Minibinder mutations against an actinomycete HTH hxlR-type domain-containing protein

The site on this target, an HTH hxlR-type domain-containing protein from Actinomycetes, posed a problem of mixed chemistry. Its helices displayed nonpolar side chains beside polar and acidic ones, so a binder had to cover a greasy surface without stranding the neighboring charges away from water.

Target sequence: MIENPVPDWVFRVDCPSRPILDQIADKWSVMAMAVLEEPHRFNEIKRRLEGVTQRVLTQTLRRLERNGMVERKVLPTSPVGVQYSLTPLGRSLQEPFGHLYNWTVEHADEIQQRQQDYDARTTSPDGSTQAQAQALSPAPAPAAGQ

Starting binder, 80 residues: QSFSESEFFFVPTTFALAQLRSLERRVKARGGEKSEKIVRAIEKLMRALYRLRREGASPEAFRELRRLMRTMRRLERAAQ

Predicted structure:
């Protein structure tokens, strides 16, 4: 009797590193950890992160705390203050993230040009599948404008 | 169509500064005349990155950021 056989290869969602990547790959997590290079209070973090809502930042910081990247310290002040900072584990991400973001800075112009080329090819005035026909002949369009 | 200013300017400059602080600490721990030269270069680069981040994103600023990151890689190799 044949069960449903597993394909030759499959991406497993239960891979130990997959949930971690989900937690650290999101825009607000990376940006919050960048800001927390130095300790900050919640509103200081929020001011540095253009466009983040209080709800999203709260959720982001809780997730980072739960994963051991950020620690939350209640300050013995009057009124009580809360300060966030990176743990040693959170700081260890600075090098790999730095290499990734360095790569994006180095290639940003090329990537943007490729996006413009794709958009110019797929926005033909008649809405045709011209992109599919050009895939058979990889002759590029002229340099894309804005 | 374009990259977010915060993600592709603020984050890389901030991570570069953190990497340079870490590199500076390791080089200072070694000591010596070569180490002192590398530390001075690191501090100069950090000052340039702070100024660049304060000035904000522009096509000129991204070009300068790429140049500063190349300098950082040279310093990392020199420090090995």
């Amino acid at each position: 009797m044949i069960e449903n056989p597993v394909p030759d290869w499959v991406f497993r969602v239960d891979c130990p590193s997959r949930p971690i990547l989900d937690q650290i790959a999101d825009k607000w997590s990376v940006m919050a950890m960048a800001v927390l290079e130095e300790p900050h209070r919640f509103n200081e973090i929020k001011r540095r992160l253009e466009g983040v809502t209080q709800r999203v930042l709260t959720q982001t910081l809780r997730r980072l705390e739960r994963n051991g990247m950020v620690e939350r310290k209640v300050l013995p002040t009057s009124p009580v203050g809360v300060q966030y900072s990176l743990t040693p584990l959170g700081r260890s991400l600075q090098e790999p993230f730095g290499h990734l973001y360095n790569w994006t800075v180095e290639h940003a112009d090329e990537i943007q040009q490729r996006q413009q080329d794709y958009d110019a090819r797929t926005t033909s005035p008649d809405g045709s599948t011209q992109a599919q026909a050009q895939a058979l002949s990889p002759a590029p369009a002229p340099a894309a404008g804005q | 169509q374009s990259f977010s200013e915060s993600e592709f300017f603020f984050v890389p400059t901030t991570f570069a500064l953190a990497q340079l602080r870490s590199l500076e600490r390791r080089v200072k721990a070694r000591g010596g005349e070569k180490s002192e030269k590398i530390v001075r270069a690191i501090e100069k680069l950090m000052r340039a990155l702070y100024r660049l981040r304060r000035e904000g994103a522009s096509p000129e600023a991204f070009r300068e950021l790429r140049r500063l990151m190349r300098t950082m890689r040279r310093l990392e190799r020199a420090a090995q």

None of these binders was made or assayed; all structures and binding effects were predictions. The starting binder laid helix 1 across target Ala34, Gly98 and Tyr101, while helix 3 reached target Val105, Glu106 and Asp109. A script chose the mutations, all in the binder, and applied each set to the best design so far, against which the result was judged.

1. Phe3→Asn/Pro12→Met/Thr14→His/Gln19→Ser was predicted to be unfavorable for binding. The original residues had rested on target Ala108, Tyr101 and Val105, Ala34, and Gly98, respectively. The variant had no reliable placement on the target, so its new contacts were unknown and no one mutation could be blamed.

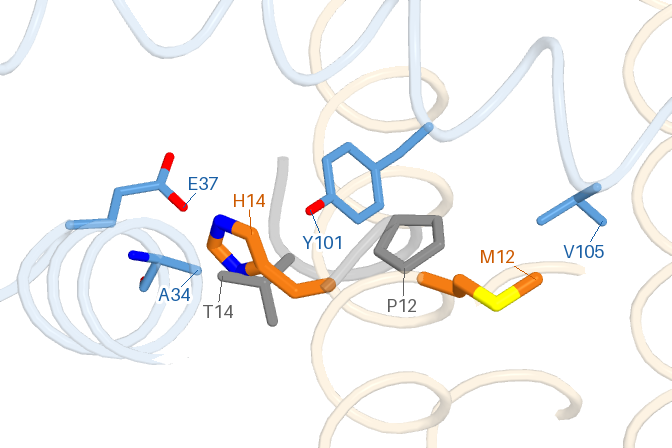
Pro12→Met/Thr14→His, with old side chains in gray, new ones in orange, and target Ala34, Glu37, Tyr101 and Val105 in blue. Only one of the repeated predictions is pictured each time, with dashes for its possible hydrogen bonds; the discussion ignores those that don't recur across predictions.

2. The Gln1→Asp/Glu7→Lys/Phe15→Val/Ala18→Gly variant was a worse predicted binder than the starting design. Binder Phe15 had covered target Val30, Ala34, Gln94, Phe97 and Gly98, and binder Glu7 had hydrogen-bonded to target Tyr101. Valine may have been too short to span that patch, but the modelled complex was too uncertain to tell.

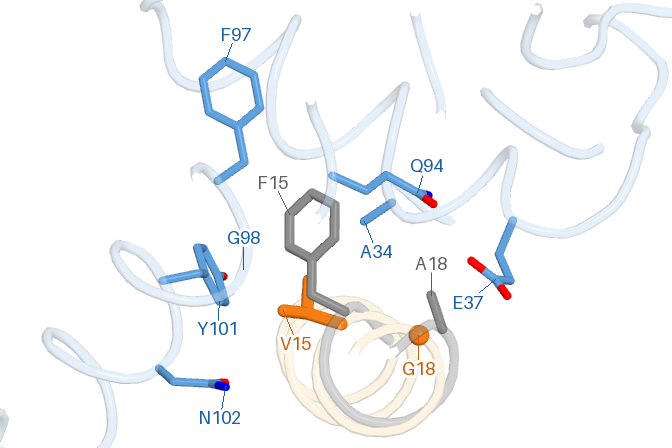
Phe15→Val/Ala18→Gly near target Ala34, Glu37, Gln94, Phe97 and Gly98.

3. Phe8→Tyr made little difference to predicted complex formation and was not kept. The phenylalanine had leaned on target Thr104, whereas the tyrosine only grazed target Val105, suggesting that this ring contributed little in the starting arrangement.

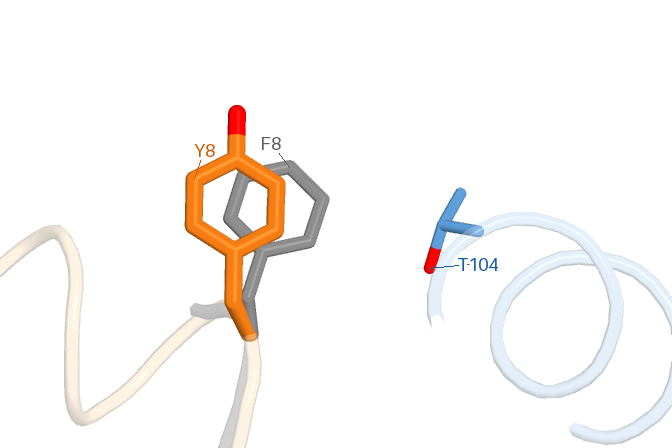
Phe8→Tyr beside target Thr104.

4. With Phe8→Tyr/Arg21→Gln/Arg66→Lys/Arg73→Lys, the binder's predicted hold was about unchanged, and the starting design stayed. Binder Lys66 and Lys73 preserved the salt bridges to target Asp109 and Glu106, respectively, so either basic side chain appeared to serve. Binder Gln21 gave up the bridge to target Glu37 at no evident net cost.

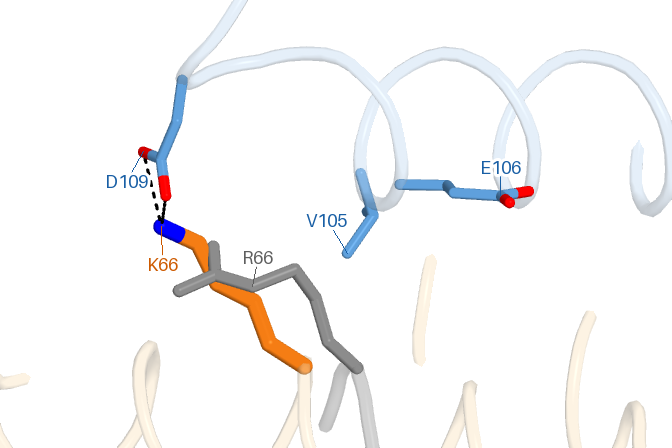
Arg66→Lys with target Val105, Glu106 and Asp109.

5. Gln1→Ser was computed to be neutral for binding and was set aside. The terminal glutamine had only brushed target Gln112, and the serine made no lasting contact, so there was probably little to lose.

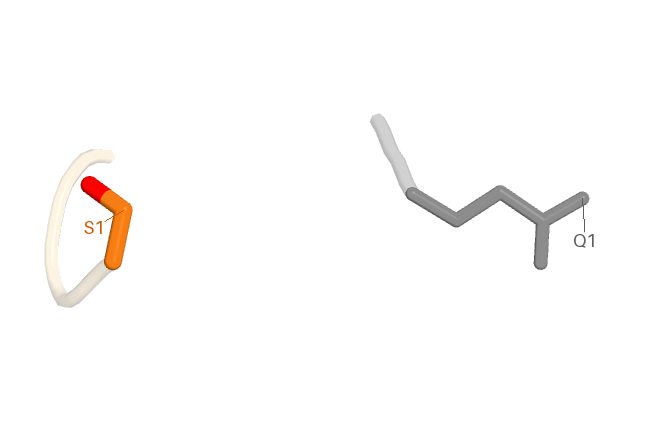
Gln1→Ser, with the old binder overlaid on the new pose and no target residue near enough to draw.

6. The Ser6→Lys/Val11→Trp/Gln19→His/Arg66→Glu variant was predicted to bind less well than the starting design. Binder Val11 had fitted among target Met31, Ala34 and Tyr101, where tryptophan may have been too bulky. Binder Glu66 also put an acid in place of the partner of target Asp109. Without a dependable pose, both explanations remained tentative.

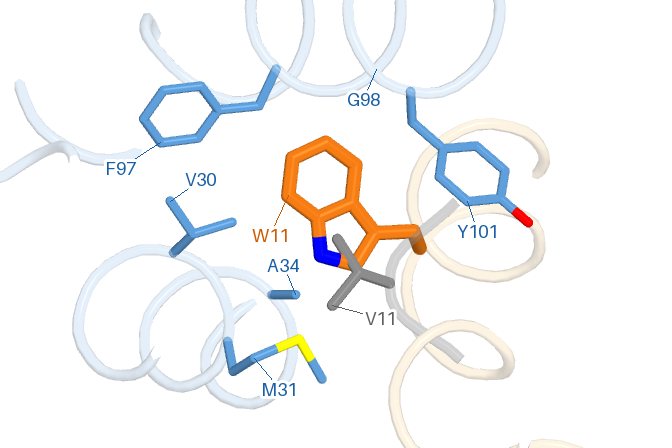
Val11→Trp among target Val30, Met31, Ala34 and Tyr101.

7. Phe3→His/Val11→Leu/Phe15→Glu/Arg66→Lys brought a large loss in predicted complex formation. No trustworthy arrangement emerged. Binder Glu15 was a plausible cause, since a carboxylate is costly to bury on a mostly nonpolar patch like the one the phenylalanine had covered, but its effect was not isolated.

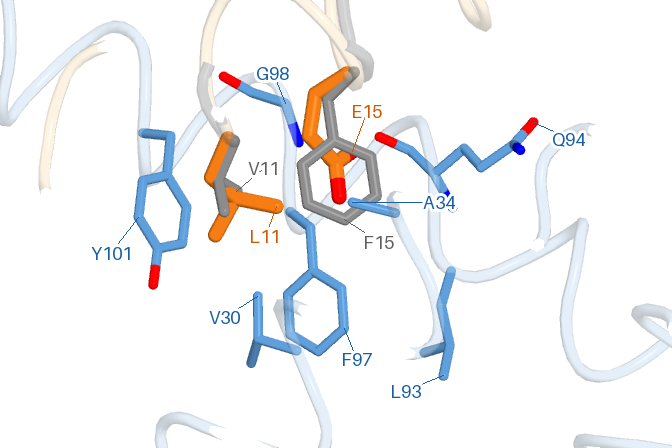
Phe15→Glu/Val11→Leu overlaid on the earlier pose, near target Val30, Ala34, Phe97 and Tyr101.

8. With Phe15→Ser alone, the modelled hold on the target loosened. The ring had bridged target Val30 and Ala34 on one side and target Gln94, Phe97 and Gly98 on the other, and without it the binder could not be placed reliably. Alanine and glycine leave room on a helix surface, which a small polar serine presumably could not fill.

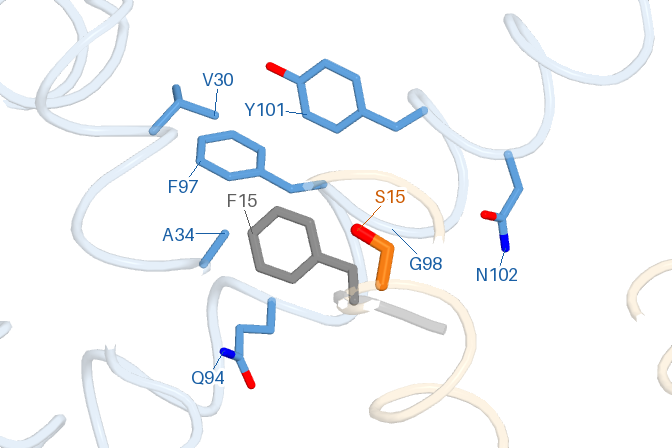
Phe15→Ser facing target Val30, Ala34, Gln94, Phe97 and Gly98.

9. Phe8→Tyr/Gly32→Ala/Arg66→Lys/Met69→Ile was favorable for predicted binding and became the best design so far. Binder Ile69 kept methionine's contacts with target Asn102 and Val105 and added target Glu106, while binder Lys66 retained the bridge to target Asp109. Binder Tyr8 and Ala32 made no persistent contact. Tyr8 and Lys66 had both appeared in the neutral design 4, which pointed toward isoleucine's packing or a stiffer loop from alanine without separating the two.

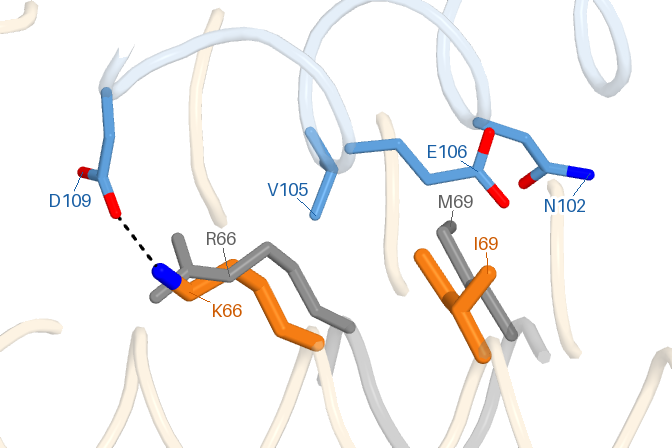
Arg66→Lys/Met69→Ile against target Asn102, Val105, Glu106 and Asp109.

10. The Pro12→Thr variant was a far better predicted binder than design 9 and was carried forward. Threonine touched target Tyr101 and Val105 just as proline had, but the binder shifted. Binder Ser2 gained a backbone hydrogen bond to target Lys27, and binder Phe3 settled on target Val30 and Tyr101. In exchange, binder Val11 left target Met31, and binder Phe62 left target Val105 and Ala108. Proline lacks the amide hydrogen that a regular helix needs, so its removal probably let helix 1 reseat. Methionine in design 1 could have offered the same relief, perhaps masked by its bulk or the accompanying mutations.

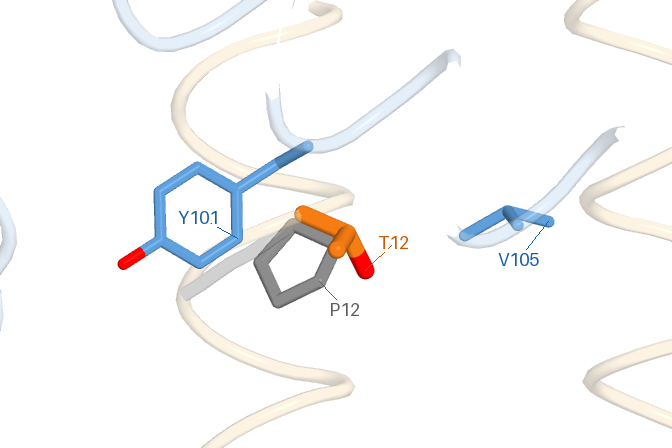
Pro12→Thr beside target Tyr101 and Val105.

11. For Gln1→Leu/Phe10→Trp/Phe15→Lys/Arg73→Glu, the computed consequence was a large loss in complex formation relative to design 10. A charge replaced the ring of binder Phe15, and an acid replaced the salt-bridge partner of target Glu106. Either could have hurt, as could a larger ring against target Ala34 and Val35, but there was no credible pose to inspect.

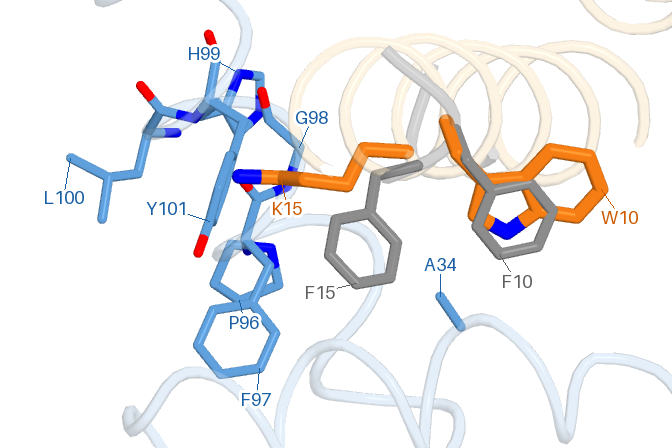
Phe10→Trp/Phe15→Lys superimposed on the earlier pose, with target Ala34, Phe97, Gly98 and Tyr101.

12. With Glu7→Asn/Phe15→His/Ser22→Tyr/Arg73→Glu, the predicted hold loosened greatly. Binder Glu7 and Arg73 had paired with target Lys27 and Glu106, and binder Ser22 had hydrogen-bonded to target Glu95. The new contacts could not be established, but the complementary charges were gone, and histidine was probably too polar to stand in for phenylalanine.

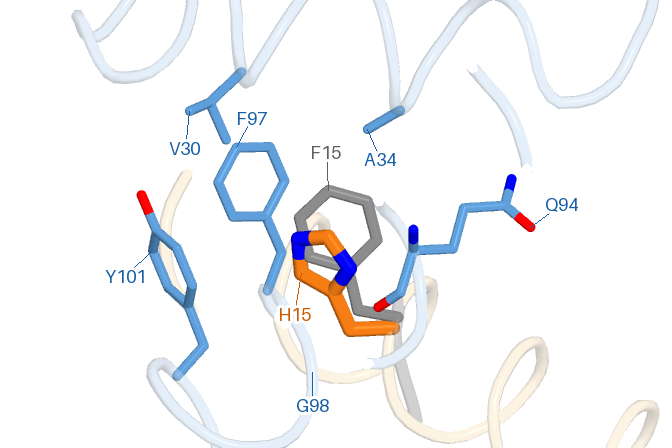
Phe15→His laid onto the earlier pose, among target Val30, Ala34, Gln94 and Phe97.

13. Gln1→Arg/Glu7→Phe/Phe10→Ile/Arg21→Met was predicted to be strongly unfavorable for binding. Target Lys27 had contacted binder Gln1 and Glu7, so the variant removed its acidic partner and may have brought a like charge close. The aromatic cover on target Ala34 and Val35 was also replaced. The binder's position became uncertain, leaving these as possible causes only.

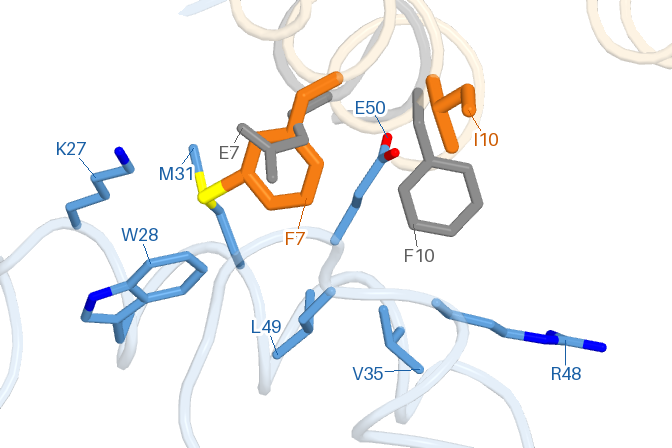
Glu7→Phe/Phe10→Ile near target Lys27, Trp28, Met31 and Val35.

14. The Tyr8→Trp/Gln19→Ala/Arg21→Glu/Glu76→Trp variant was expected to be a worse binder than design 10. Binder Trp8 lacked tyrosine's hydrogen bonds to target Thr104 and the Val105 backbone, and binder Ala19 lacked glutamine's to target His99 and Asn102. Binder Glu21 no longer engaged target Glu37. New packing of binder Trp76 on target Glu95 and His99 apparently did not repay these polar losses.

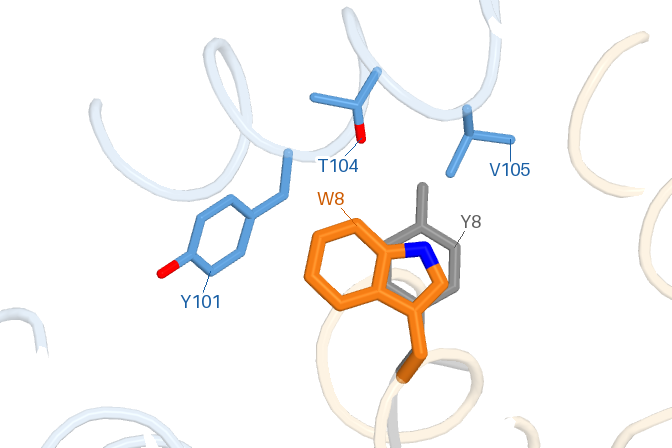
Tyr8→Trp with target Tyr101, Thr104 and Val105.

15. Arg21→Met left predicted complex formation about the same and was not adopted. The salt bridge to target Glu37 disappeared, and methionine found no regular partner. Surface ion pairs often yield little because water competes for both charges, which may have applied here. This also made the other mutations in design 13 the likelier causes of that loss.

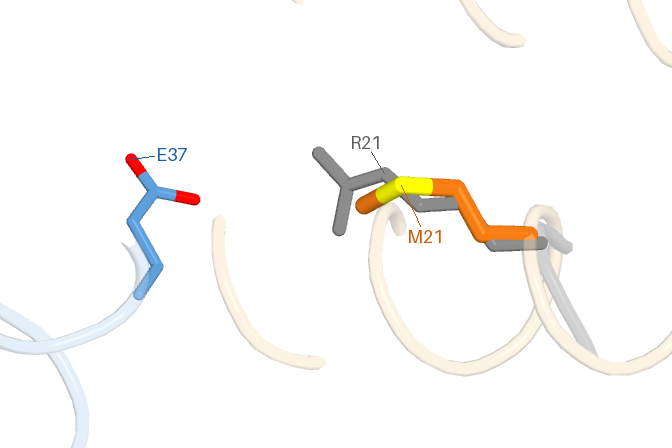
Arg21→Met beside target Glu37.

16. With Thr13→Val/Ala16→Ser/Lys28→Glu/Arg30→Lys, the computed hold tightened, and this became the best design so far. Binder Ser16 hydrogen-bonded to target Asn102, which alanine had only skimmed, while the other new residues had no sustained target contact. Binder Gln19 engaged target His99 more fully, although some packing on target Tyr101 and Val105 was lost. The added hydroxyl was the most direct explanation, but effects within the binder could not be excluded.

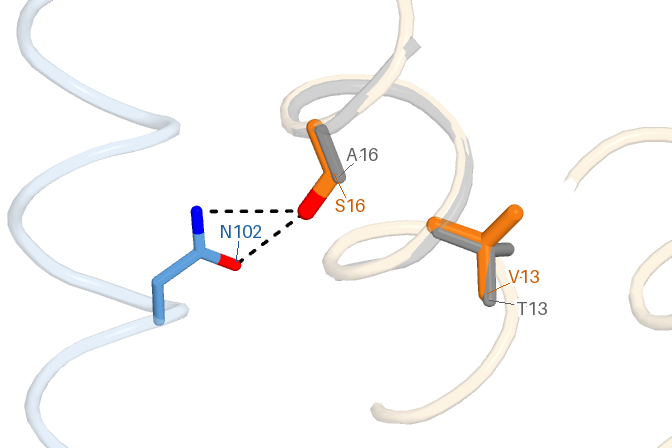
Ala16→Ser/Thr13→Val with target Asn102.

17. Thr14→Val/Ser22→Asn/Met72→Asn/Arg73→Thr was roughly neutral for predicted binding, so design 16 stayed. Binder Val14 still lay against target Ala34 and Glu37, binder Asn22 still hydrogen-bonded to target Glu95, and binder Thr73 replaced the salt bridge to target Glu106 with a hydrogen bond. Extra packing by binder Val11 and Phe15 may have offset the hydrogen bonds lost between binder Gln19 and target His99.

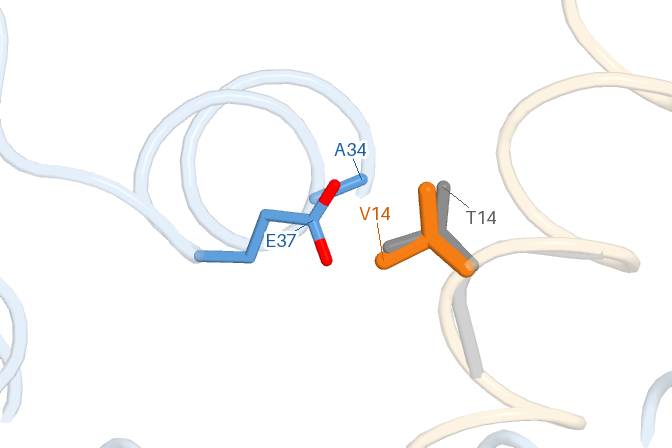
Thr14→Val against target Ala34 and Glu37.

18. The Leu45→Ile variant was predicted to be about as good a binder as design 16 and was not retained. Neither side chain at this helix 2 position engaged the target, and the fold presumably accommodated the similar residue.

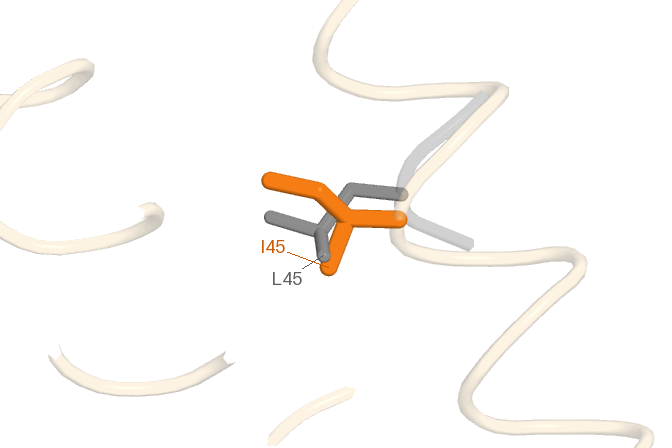
Leu45→Ile, with no target residue close enough to show.

19. Gln1→Lys/Phe10→Ala/Thr14→Leu/Leu65→Pro caused a large loss in modelled complex formation. Binder Ala10 lost the ring's contacts with target Ala34 and Val35, and binder Leu14 kept target Ala34 but not Glu37. The binder shifted, and its Tyr8 parted from target Val105. Proline may also have distorted helix 3, so the loss could not be assigned to one mutation.

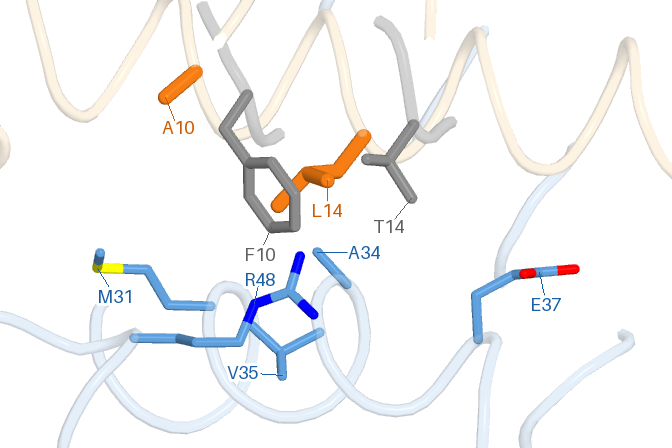
Thr14→Leu/Phe10→Ala near target Met31, Ala34, Val35 and Glu37.

Design 16 was the best overall, with a confidently modelled interface and far better predicted binding than the start. It combined the mutations of designs 9, 10 and 16: Phe8→Tyr/Pro12→Thr/Thr13→Val/Ala16→Ser/Lys28→Glu/Arg30→Lys/Gly32→Ala/Arg66→Lys/Met69→Ile.

Final binder: QSFSESEYFFVTVTFSLAQLRSLERRVEAKGAEKSEKIVRAIEKLMRALYRLRREGASPEAFRELKRLIRTMRRLERAAQ

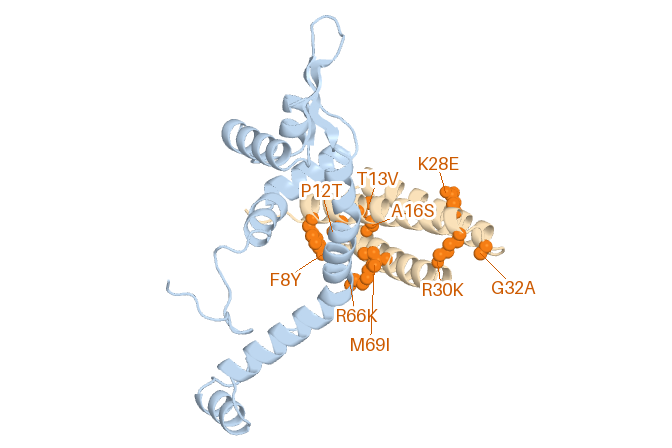
The whole final complex, with the target in pale blue, the binder in pale orange and side chains that differ from the start as orange spheres.

The predictions favored a binder whose helix 1 carried threonine rather than proline at position 12 and a large nonpolar ring, Phe15, over target Ala34, Phe97 and Gly98. Single mutations supported both choices, and every design with a smaller, polar or charged residue at position 15 fared worse.

The remaining preferences rested on contacts and grouped mutations. Binder Phe3, Phe10, Val11 and Ile69 supplied further nonpolar cover. Around it, the models favored hydrogen-bonding side chains at binder positions 8, 16 and 19, facing target Thr104, Asn102 and His99, and an acid at binder position 7 for target Lys27. Target Asp109 was suited by a basic residue at binder position 66, and target Glu106 by a base or hydrogen-bond donor at 73, whereas the salt bridge from binder Arg21 was dispensable. With the same caution, the predictions argued against acids at binder positions 66 and 73, a smaller side chain at 10 or 19, tryptophan at 11 and proline within helix 3.